Researcher: The surface this binder covers combines a helix, several strands and neighbouring loops of a bacterial DUF4258 domain-containing protein. The binder is an 87-residue minibinder.

Target sequence: MINHILSLIDNNEYYITQHAHIEMYEELYTIEDVILGIKNGEIIEQYPEHKRGPCCLISGKTNKNRPIHIVTTTTQEKLIIITVYEPTKPKWISPTKRG

Starting binder: NSKRRKISKKEFEEKAKEYIREEAKELARIRAQKTEKELIKRLESILKFTLKKIEEFYVDDEGDLLARLKGDEEIYDLFEIDEILVQ

Co-folded model of the target and the binder:
Amino acid sequence: MINHILSLIDNNEYYITQHAHIEMYEELYTIEDVILGIKNGEIIEQYPEHKRGPCCLISGKTNKNRPIHIVTTTTQEKLIIITVYEPTKPKWISPTKRG
Amino acid sequence: NSKRRKISKKEFEEKAKEYIREEAKELARIRAQKTEKELIKRLESILKFTLKKIEEFYVDDEGDLLARLKGDEEIYDLFEIDEILVQ
């Protein structure tokens, strides 16, 4: 799973939805932040029944050490980046642990 | 050989809002930092923007929404439209 995601990133085979773009604008993440977050991150949750197909939650960090969560599809020929946000309390007591 | 029928903007919008409600529930469970209501508002705002770009509205025999964009000859599903509009 992670190797497929990383391969698609390295080949620029992804797109970011309109919703995710708006989230990035609001949370002040760049496309580079998302890409780096995927490359250095780990899969912490999986959602096999999502309507766009199986997807996962990646927890990573930007080059300024800011935590970032990325939800992306996992089985398609292109990554579809569905949502992006900063994990914060109370729901996330740390970037990898739900409260 | 996919089959589709032309529908009104109103019917398309109502069907799309049903999809939005389900997507908002899913997103709220995943990220949990925005309420379902906030997500519906966001996704409906995106829908209103998207509707402005559409010339003809369709539904196919599987119930999926399709559209032809203004100035375009091809018919796309909602996921394809989203990708086109972020370019």
């Amino acid at each position: 799973m992670i190797n497929h995601i990383l391969s698609l990133i390295d080949n620029n085979e992804y797109y970011i939805t309109q919703h995710a773009h708006i989230e990035m604008y609001e949370e002040l993440y760049t496309i580079e932040d998302v890409i780096l977050g995927i490359k250095n991150g780990e899969i912490i949750e999986q959602y096999p029944e999502h309507k766009r197909g199986p997807c996962c939650l990646i927890s990573g960090k930007t080059n300024k050490n800011r935590p970032i969560h990325i939800v992306t599809t996992t089985t398609q020929e292109k990554l579809i980046i569905i949502t992006v946000y900063e994990p914060t309390k109370p729901k996330w007591i740390s970037p990898t642990k739900r409260g | 050989n996919s089959k589709r029928r032309k529908i009104s903007k109103k019917e398309f919008e109502e069907k799309a809002k049903e999809y939005i409600r389900e997507e908002a529930k899913e997103l709220a469970r995943i990220r949990a930092q925005k309420t379902e209501k906030e997500l519906i508002k966001r996704l409906e705002s995106i829908l209103k923007f998207t509707l402005k770009k559409i010339e003809e509205f369709y539904v196919d025999d599987e119930g999926d929404l399709l559209a032809r964009l203004k100035g375009d000859e091809e018919i796309y599903d909602l996921f394809e439209i989203d990708e086109i509009l972020v370019q």

How does it sit?

Modeller: All structures and outcomes here are computed, not measured. The binder's first helix lies by target Tyr47 and His50, and the following loop reaches target Tyr85. Its second helix covers target Gln18, His19 and Ile22, and its third meets target Tyr15 and Arg52. Each step is compared with the incumbent, the best design so far.

Researcher: What does E23L+I30L+F79L do?

Modeller: It comes out far behind in the prediction, with no reliable placement on the target. In the starting design, binder Ile30 rests against target Tyr47 and binder Phe79 against target Arg52, while binder Glu23 makes little contact. Leucine may fit these sites poorly, but no single substitution can be blamed.

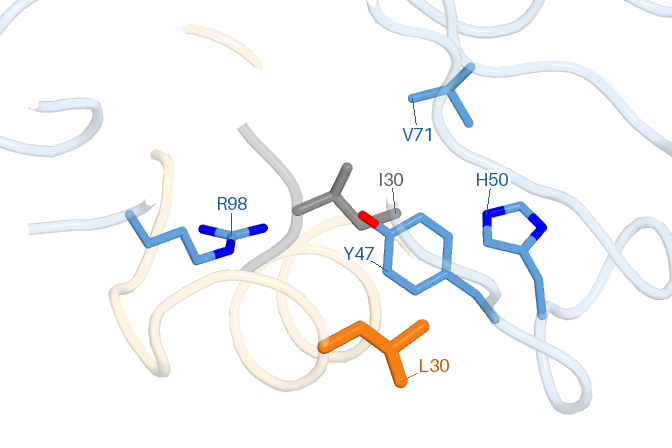
I30L, with the variant overlaid on the earlier pose, shows the old side chain in gray, the new in orange, and target Tyr47, His50 and Arg98 in blue. Each close-up shows one of several predicted models, with close polar atoms joined by dashes; some don't hold up in repeat predictions, and the text doesn't count them.

Researcher: And Y19H+K34E+T50V+L85A?

Modeller: Far inferior by the score. Binder His19 gains a hydrogen bond to target Lys51, but K34E replaces a salt bridge to target Glu26 with an acid near target Glu23 and Glu26. Repulsion is a plausible cause. Binder positions 50 and 85 also lose their faint contact with target Gln18.

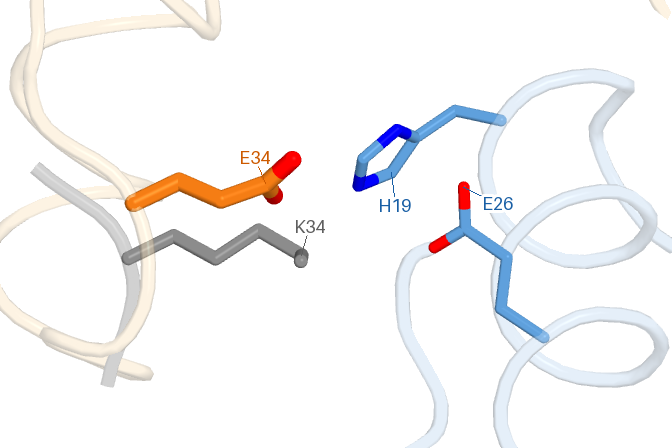
K34E is shown with target His19 and Glu26.

Researcher: What about E83D alone?

Modeller: That falls far behind. In the first helical turns facing target Tyr15, binder Asp83 keeps its packing, but it loses the salt bridge glutamate makes to target Lys78. Binder Asp82 also loses its hydrogen bond to target Tyr15. With the charge unchanged, shorter reach seems the likely problem.

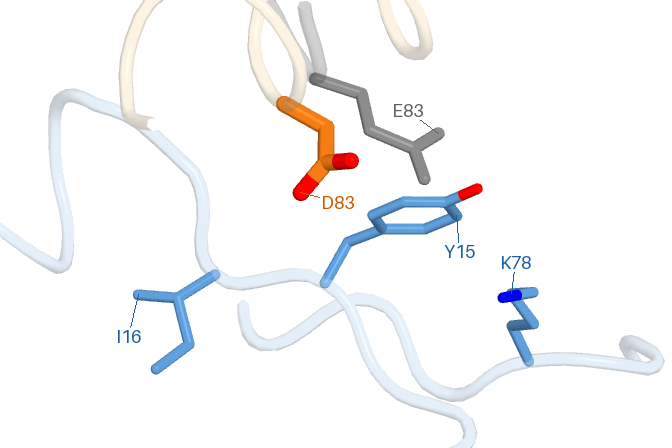
E83D is shown with target Tyr15, Ile16 and Lys78.

Researcher: How does L27G+L39S+I46Y+F79L fare?

Modeller: It is far inferior, and the predicted arrangement is uncertain. Binder Leu27 normally covers target His19 and Thr83, and binder Ile46 covers target Gln18, His19 and Ile22. Stripping one side chain and enlarging the other could spoil that packing, though the other substitutions may contribute.

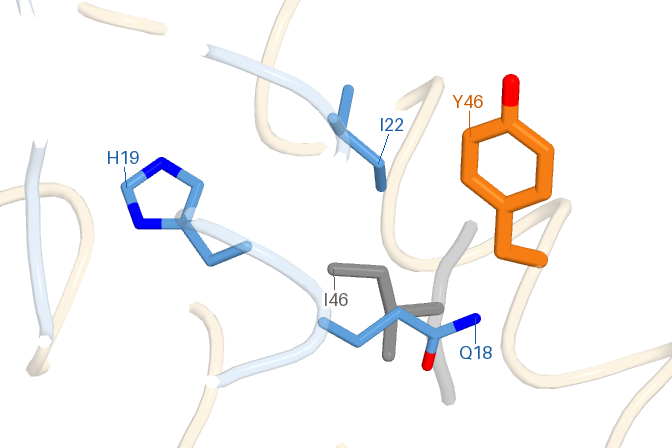
I46Y is shown with target Gln18, His19 and Ile22.

Researcher: And L43K+D82M+E83D?

Modeller: Far behind, again without a dependable pose. L43K puts a charge where leucine touches target His19, and D82M removes a side chain that hydrogen-bonds to target Tyr15 and Gln18. E83D is already costly alone, so the effect of the other two is unclear.

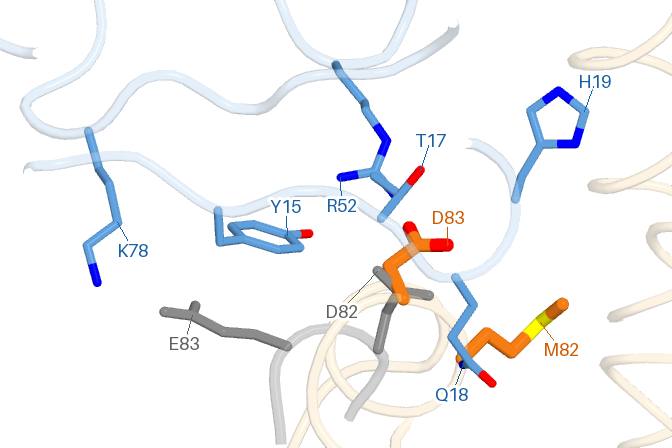
E83D and D82M, overlaid on the earlier pose, are shown with target Tyr15, Gln18 and Lys78.

Researcher: What happens with V86G?

Modeller: It comes out ahead in the prediction and becomes the incumbent. Near the end of the third helix, valine's packing on target Gln18 and His21 gives way to a backbone hydrogen bond with His21. Binder Arg42 and Thr50 gain hydrogen bonds to target His19 and Gln18, respectively. Removing bulk may let the helices settle differently, evidently enough to offset losing the bridge to target Lys78.

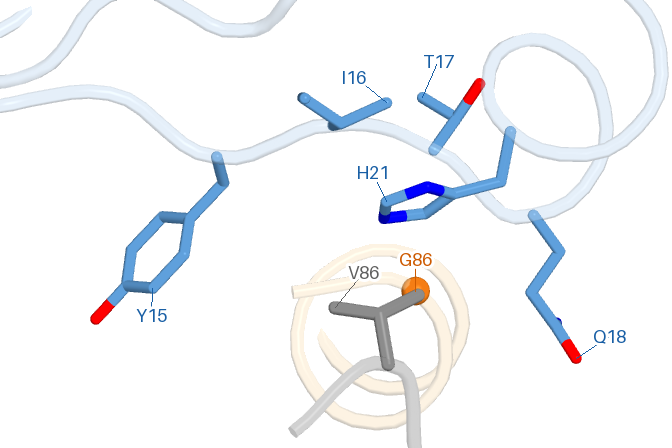
V86G is shown with target Ile16, Gln18 and His21.

Researcher: Next, Y19D+E22Q+F79Y+E83K?

Modeller: Inferior by the score. In the incumbent, binder Glu83 pairs with target Arg52; lysine loses that bridge and sits near target Lys78, where it is probably repelled. Binder Tyr79 keeps contact with target Arg52 but not Lys51, which binder Asp19 and Gln22 only graze.

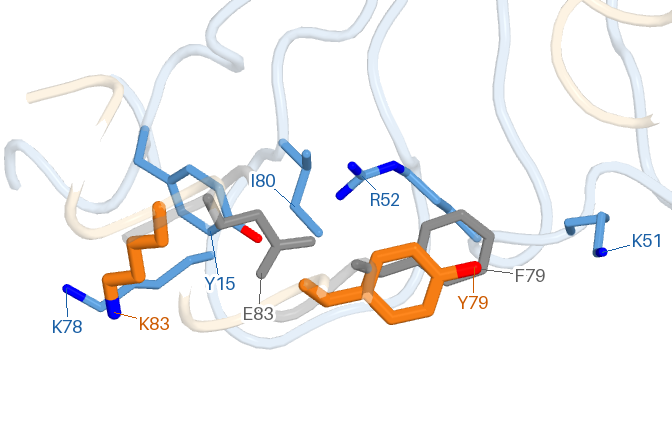
E83K and F79Y are shown with target Lys51, Arg52 and Lys78.

Researcher: What of E23S+R31Q+K34H+L85N?

Modeller: The variant lands far behind, and its pose moves. Binder Gln31 gains packing on target Tyr85, but the loop loses Lys34's salt bridges to target Glu23 and Glu26. Histidine, shorter and mostly neutral, is probably a poor replacement beside those acids.

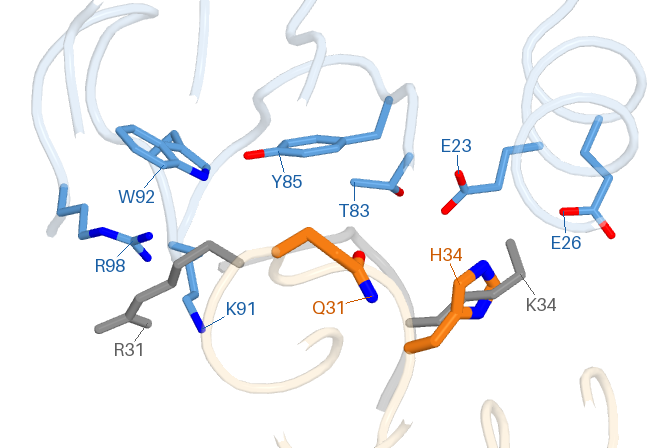
R31Q and K34H are shown with target Glu23, Glu26 and Tyr85.

Researcher: And Q33E by itself?

Modeller: It comes out behind. This binder loop residue keeps its hydrogen bond to target Thr88 but loses the one to the backbone of target Glu86. Glutamine's amide can donate a hydrogen bond and a carboxylate cannot, which may explain the loss.

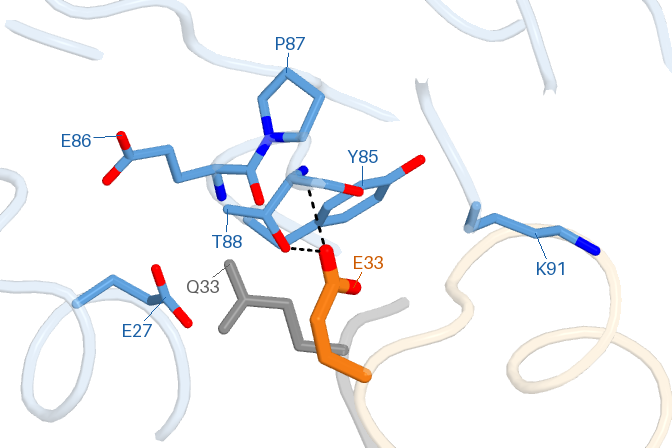
Q33E is shown with target Glu27, Glu86 and Thr88.

Researcher: How about Y19E+E26F+R29D+R31Q?

Modeller: Superior by the score, so all four are carried forward. In the first helix, binder Phe26 trades a hydrogen bond to target His50 for broader packing on target Tyr47, His50 and Val71. Binder Glu19 and Asp29 form salt bridges with target Lys51 and Arg98, respectively, and binder Gln31 settles against target Tyr85. Both the aromatic ring and the complementary charges look suitable, but their shares cannot be separated.

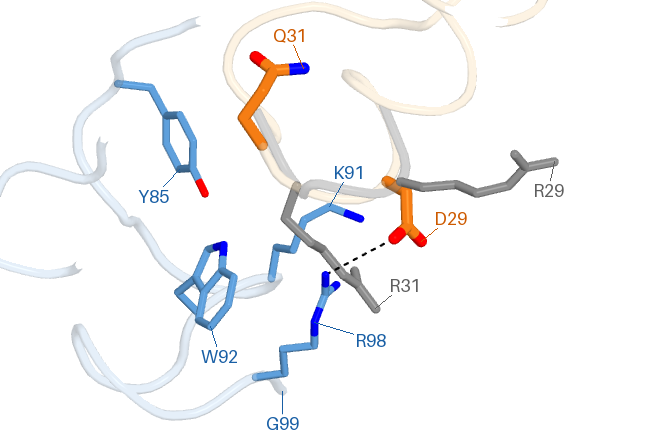
R31Q and R29D are shown with target Tyr85, Lys91 and Arg98.

Researcher: Then D29Q+Q31E+A32D+I46N?

Modeller: This falls behind the incumbent. Binder Glu31 and Asp32 add hydrogen bonds, but Glu31 brings its charge near target Glu23. D29Q gives up the bridge to target Arg98, and I46N loses packing on target His19 and Ile22. Those costs apparently outweigh the new bonds.

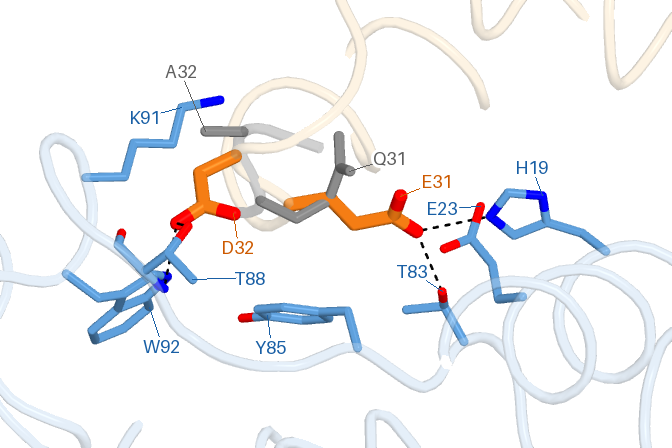
Q31E and A32D are shown with target Glu23, Thr83 and Thr88.

Researcher: What does Q33M+I46Y+F79W give?

Modeller: A far inferior design by the score. Binder Met33 loses glutamine's bond to the target Glu86 backbone, binder Tyr46 loses contact with target Ile22, and binder Trp79 loses target Lys51. The salt bridges from binder Glu19 and Asp29 also vanish, suggesting that the bulkier residues disturb the wider fit.

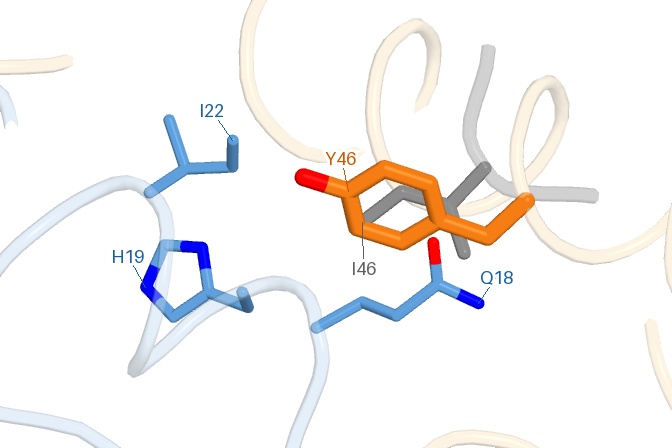
I46Y is shown with target Gln18, His19 and Ile22.

Researcher: And A32G+Q33N+A67G?

Modeller: It comes out ahead and takes over as incumbent. Binder Asn33 leaves the target Glu86 backbone to hydrogen-bond with target Glu23 and Glu27, and binder Gln31 gains bonds to target His19 and Glu23. Binder Gly32 has less contact with target Lys91 than alanine does, but its flexibility may help the loop rearrange. Binder position 67 has no lasting target contact either way.

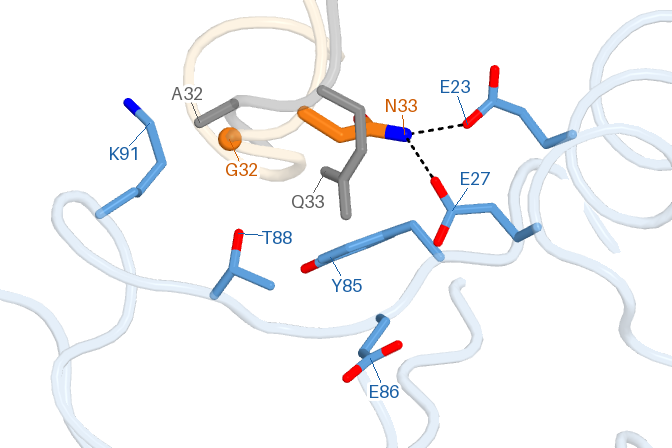
Q33N and A32G are shown with target Glu23, Glu27 and Lys91.

Researcher: What about Q31R+K34V+R42E+L85I?

Modeller: Behind in the prediction. Binder Arg31 bridges to target Glu23 and Glu27, but K34V and R42E each remove bridges to target Glu23 and Glu26, and binder Glu42 sits near target Glu26. The acidic patch probably prefers the original pair of bases. Binder position 85 still touches target Gln18.

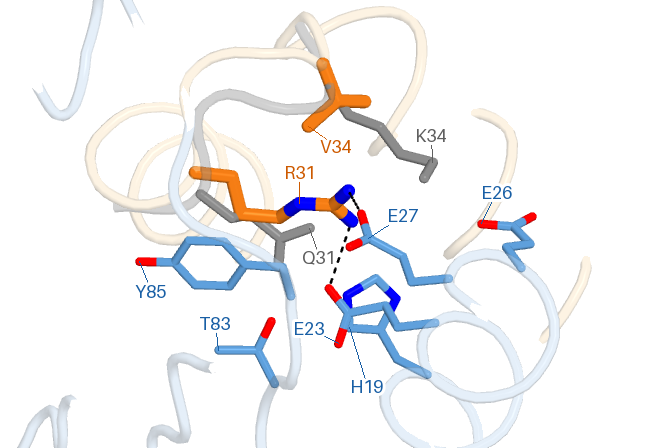
Q31R and K34V are shown with target Glu23, Glu26 and Glu27.

Researcher: Does F49Y matter?

Modeller: It comes out about level, and the incumbent stays. Either ring, on the binder's second helix, only brushes target Gln18, so the hydroxyl seems to have little to do.

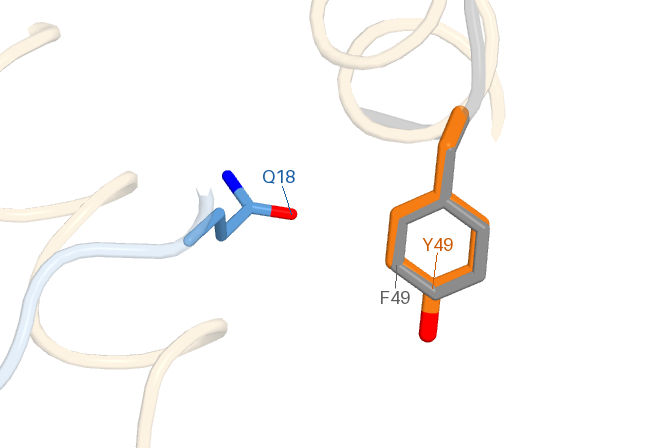
F49Y is shown with target Gln18.

Researcher: And Q31S+N33K+F49Y?

Modeller: Roughly even by the score, so it is not kept. Binder Ser31 loses glutamine's hydrogen bonds, while binder Lys33 bridges to target Glu27 and bonds to the target Glu86 backbone. The changes may cancel, and binder Tyr49 remains peripheral.

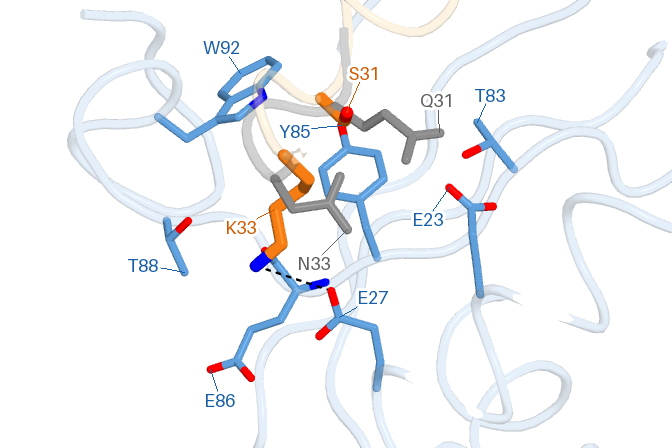
Q31S and N33K are shown with target Glu27, Tyr85 and Glu86.

Researcher: What comes of K48E+E62D+F79D+E83I?

Modeller: It is superior by the score and becomes the incumbent. Where phenylalanine packs against target Lys51 and Arg52, binder Asp79 forms salt bridges with both. Binder Ile83 gives up glutamate's bridge to target Arg52 and packs on target Tyr15 and Thr17. Position 79 may take over the charge pairing, freeing 83 to be hydrophobic, though neither substitution is isolated. Binder positions 48 and 62 stay off the interface.

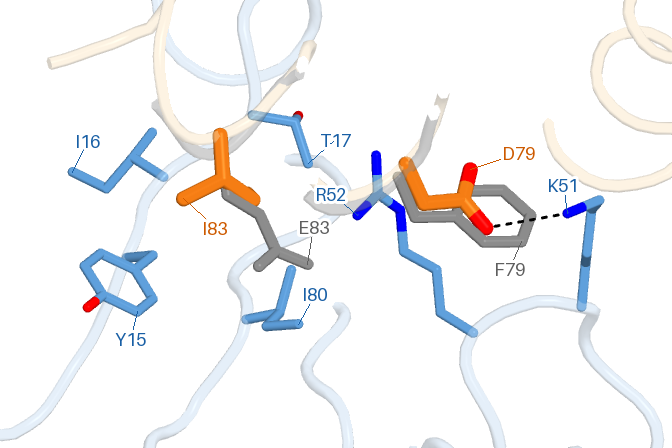
E83I and F79D are shown with target Tyr15, Lys51 and Arg52.

Researcher: How does D29E+Q31I+Q87F do?

Modeller: It drops far behind. Binder Glu29 keeps its charge yet loses the bridge to target Arg98, suggesting that length matters. Binder Ile31 retains packing but cannot make glutamine's hydrogen bonds to target His19, Glu23 and Thr83. Binder Phe87 loses glutamine's contact with target Tyr15.

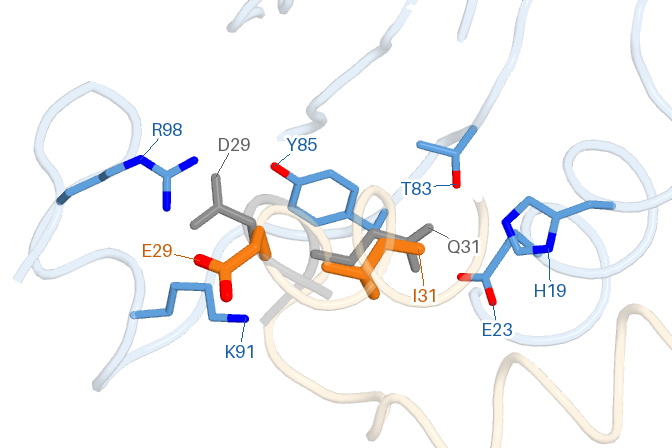
Q31I and D29E are shown with target His19, Thr83 and Arg98.

Researcher: And G32H+D79Y+I83Y+G86T?

Modeller: Far inferior by the score. Binder Tyr79 gains packing but forfeits both salt bridges, binder Tyr83 loses target Thr17, and binder Thr86 loses the backbone bond to target His21. Binder His32 leans on target Lys91. The lost charge pairing and added bulk probably both count.

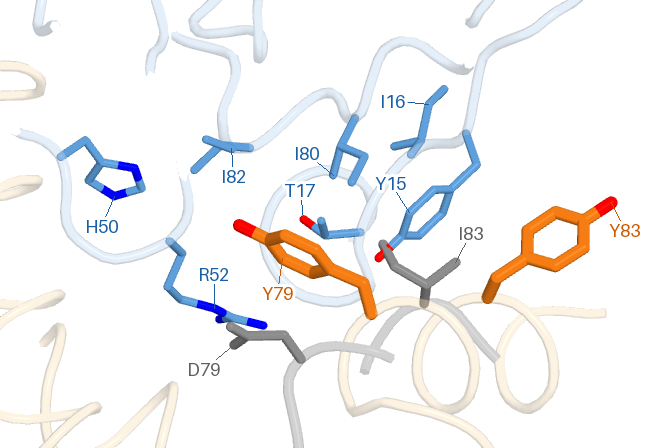
D79Y and I83Y are shown with target Tyr15, Thr17 and Arg52.

Researcher: Which design is best overall?

Modeller: The one that accumulates V86G, Y19E+E26F+R29D+R31Q, A32G+Q33N+A67G and K48E+E62D+F79D+E83I. It comes out far ahead of the start, with a confidently predicted interface.

Final binder: NSKRRKISKKEFEEKAKEEIREEAKFLADIQGNKTEKELIKRLESILEFTLKKIEEFYVDDDGDLLGRLKGDEEIYDLDEIDIILGQ

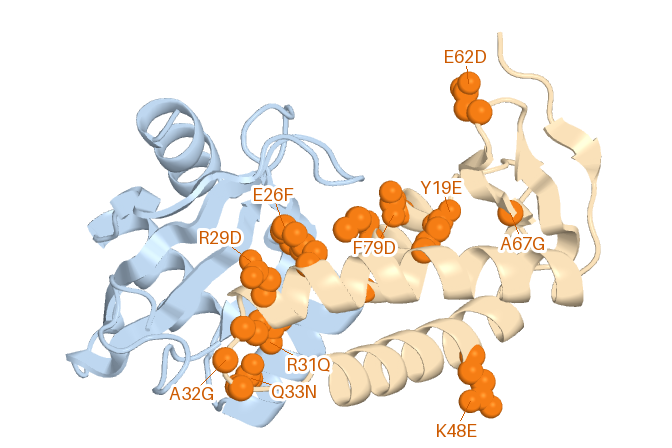
The final complex has the target in pale blue, the binder in pale orange, and side chains that differ from the start as orange spheres.

Researcher: So what does this target want from a binder?

Modeller: The predictions favor hydrophobic packing flanked by matched charges, although most of the evidence comes from combined substitutions. Binder Phe26 and Ile30 cover the patch around target Tyr47, binder Leu27, Leu43 and Ile46 gather around target His19, and binder Ile83 rests on target Tyr15.

Target Glu23 and Glu26 suit bases at binder positions 34 and 42. Target Arg98 suits aspartate at binder 29, and target Lys51 and Arg52 suit aspartate at binder 79. Hydrogen-bond donors fit binder 31 and 33, and binder Asp82 bonds to target Gln18. Glycine is favored at binder 86, and possibly at 32.

The predictions argue against acids in the binder at 31, 33, 34 or 42, near the target's glutamates. They also disfavor large rings at binder 46 or 79, and any assumption that aspartate and glutamate are interchangeable.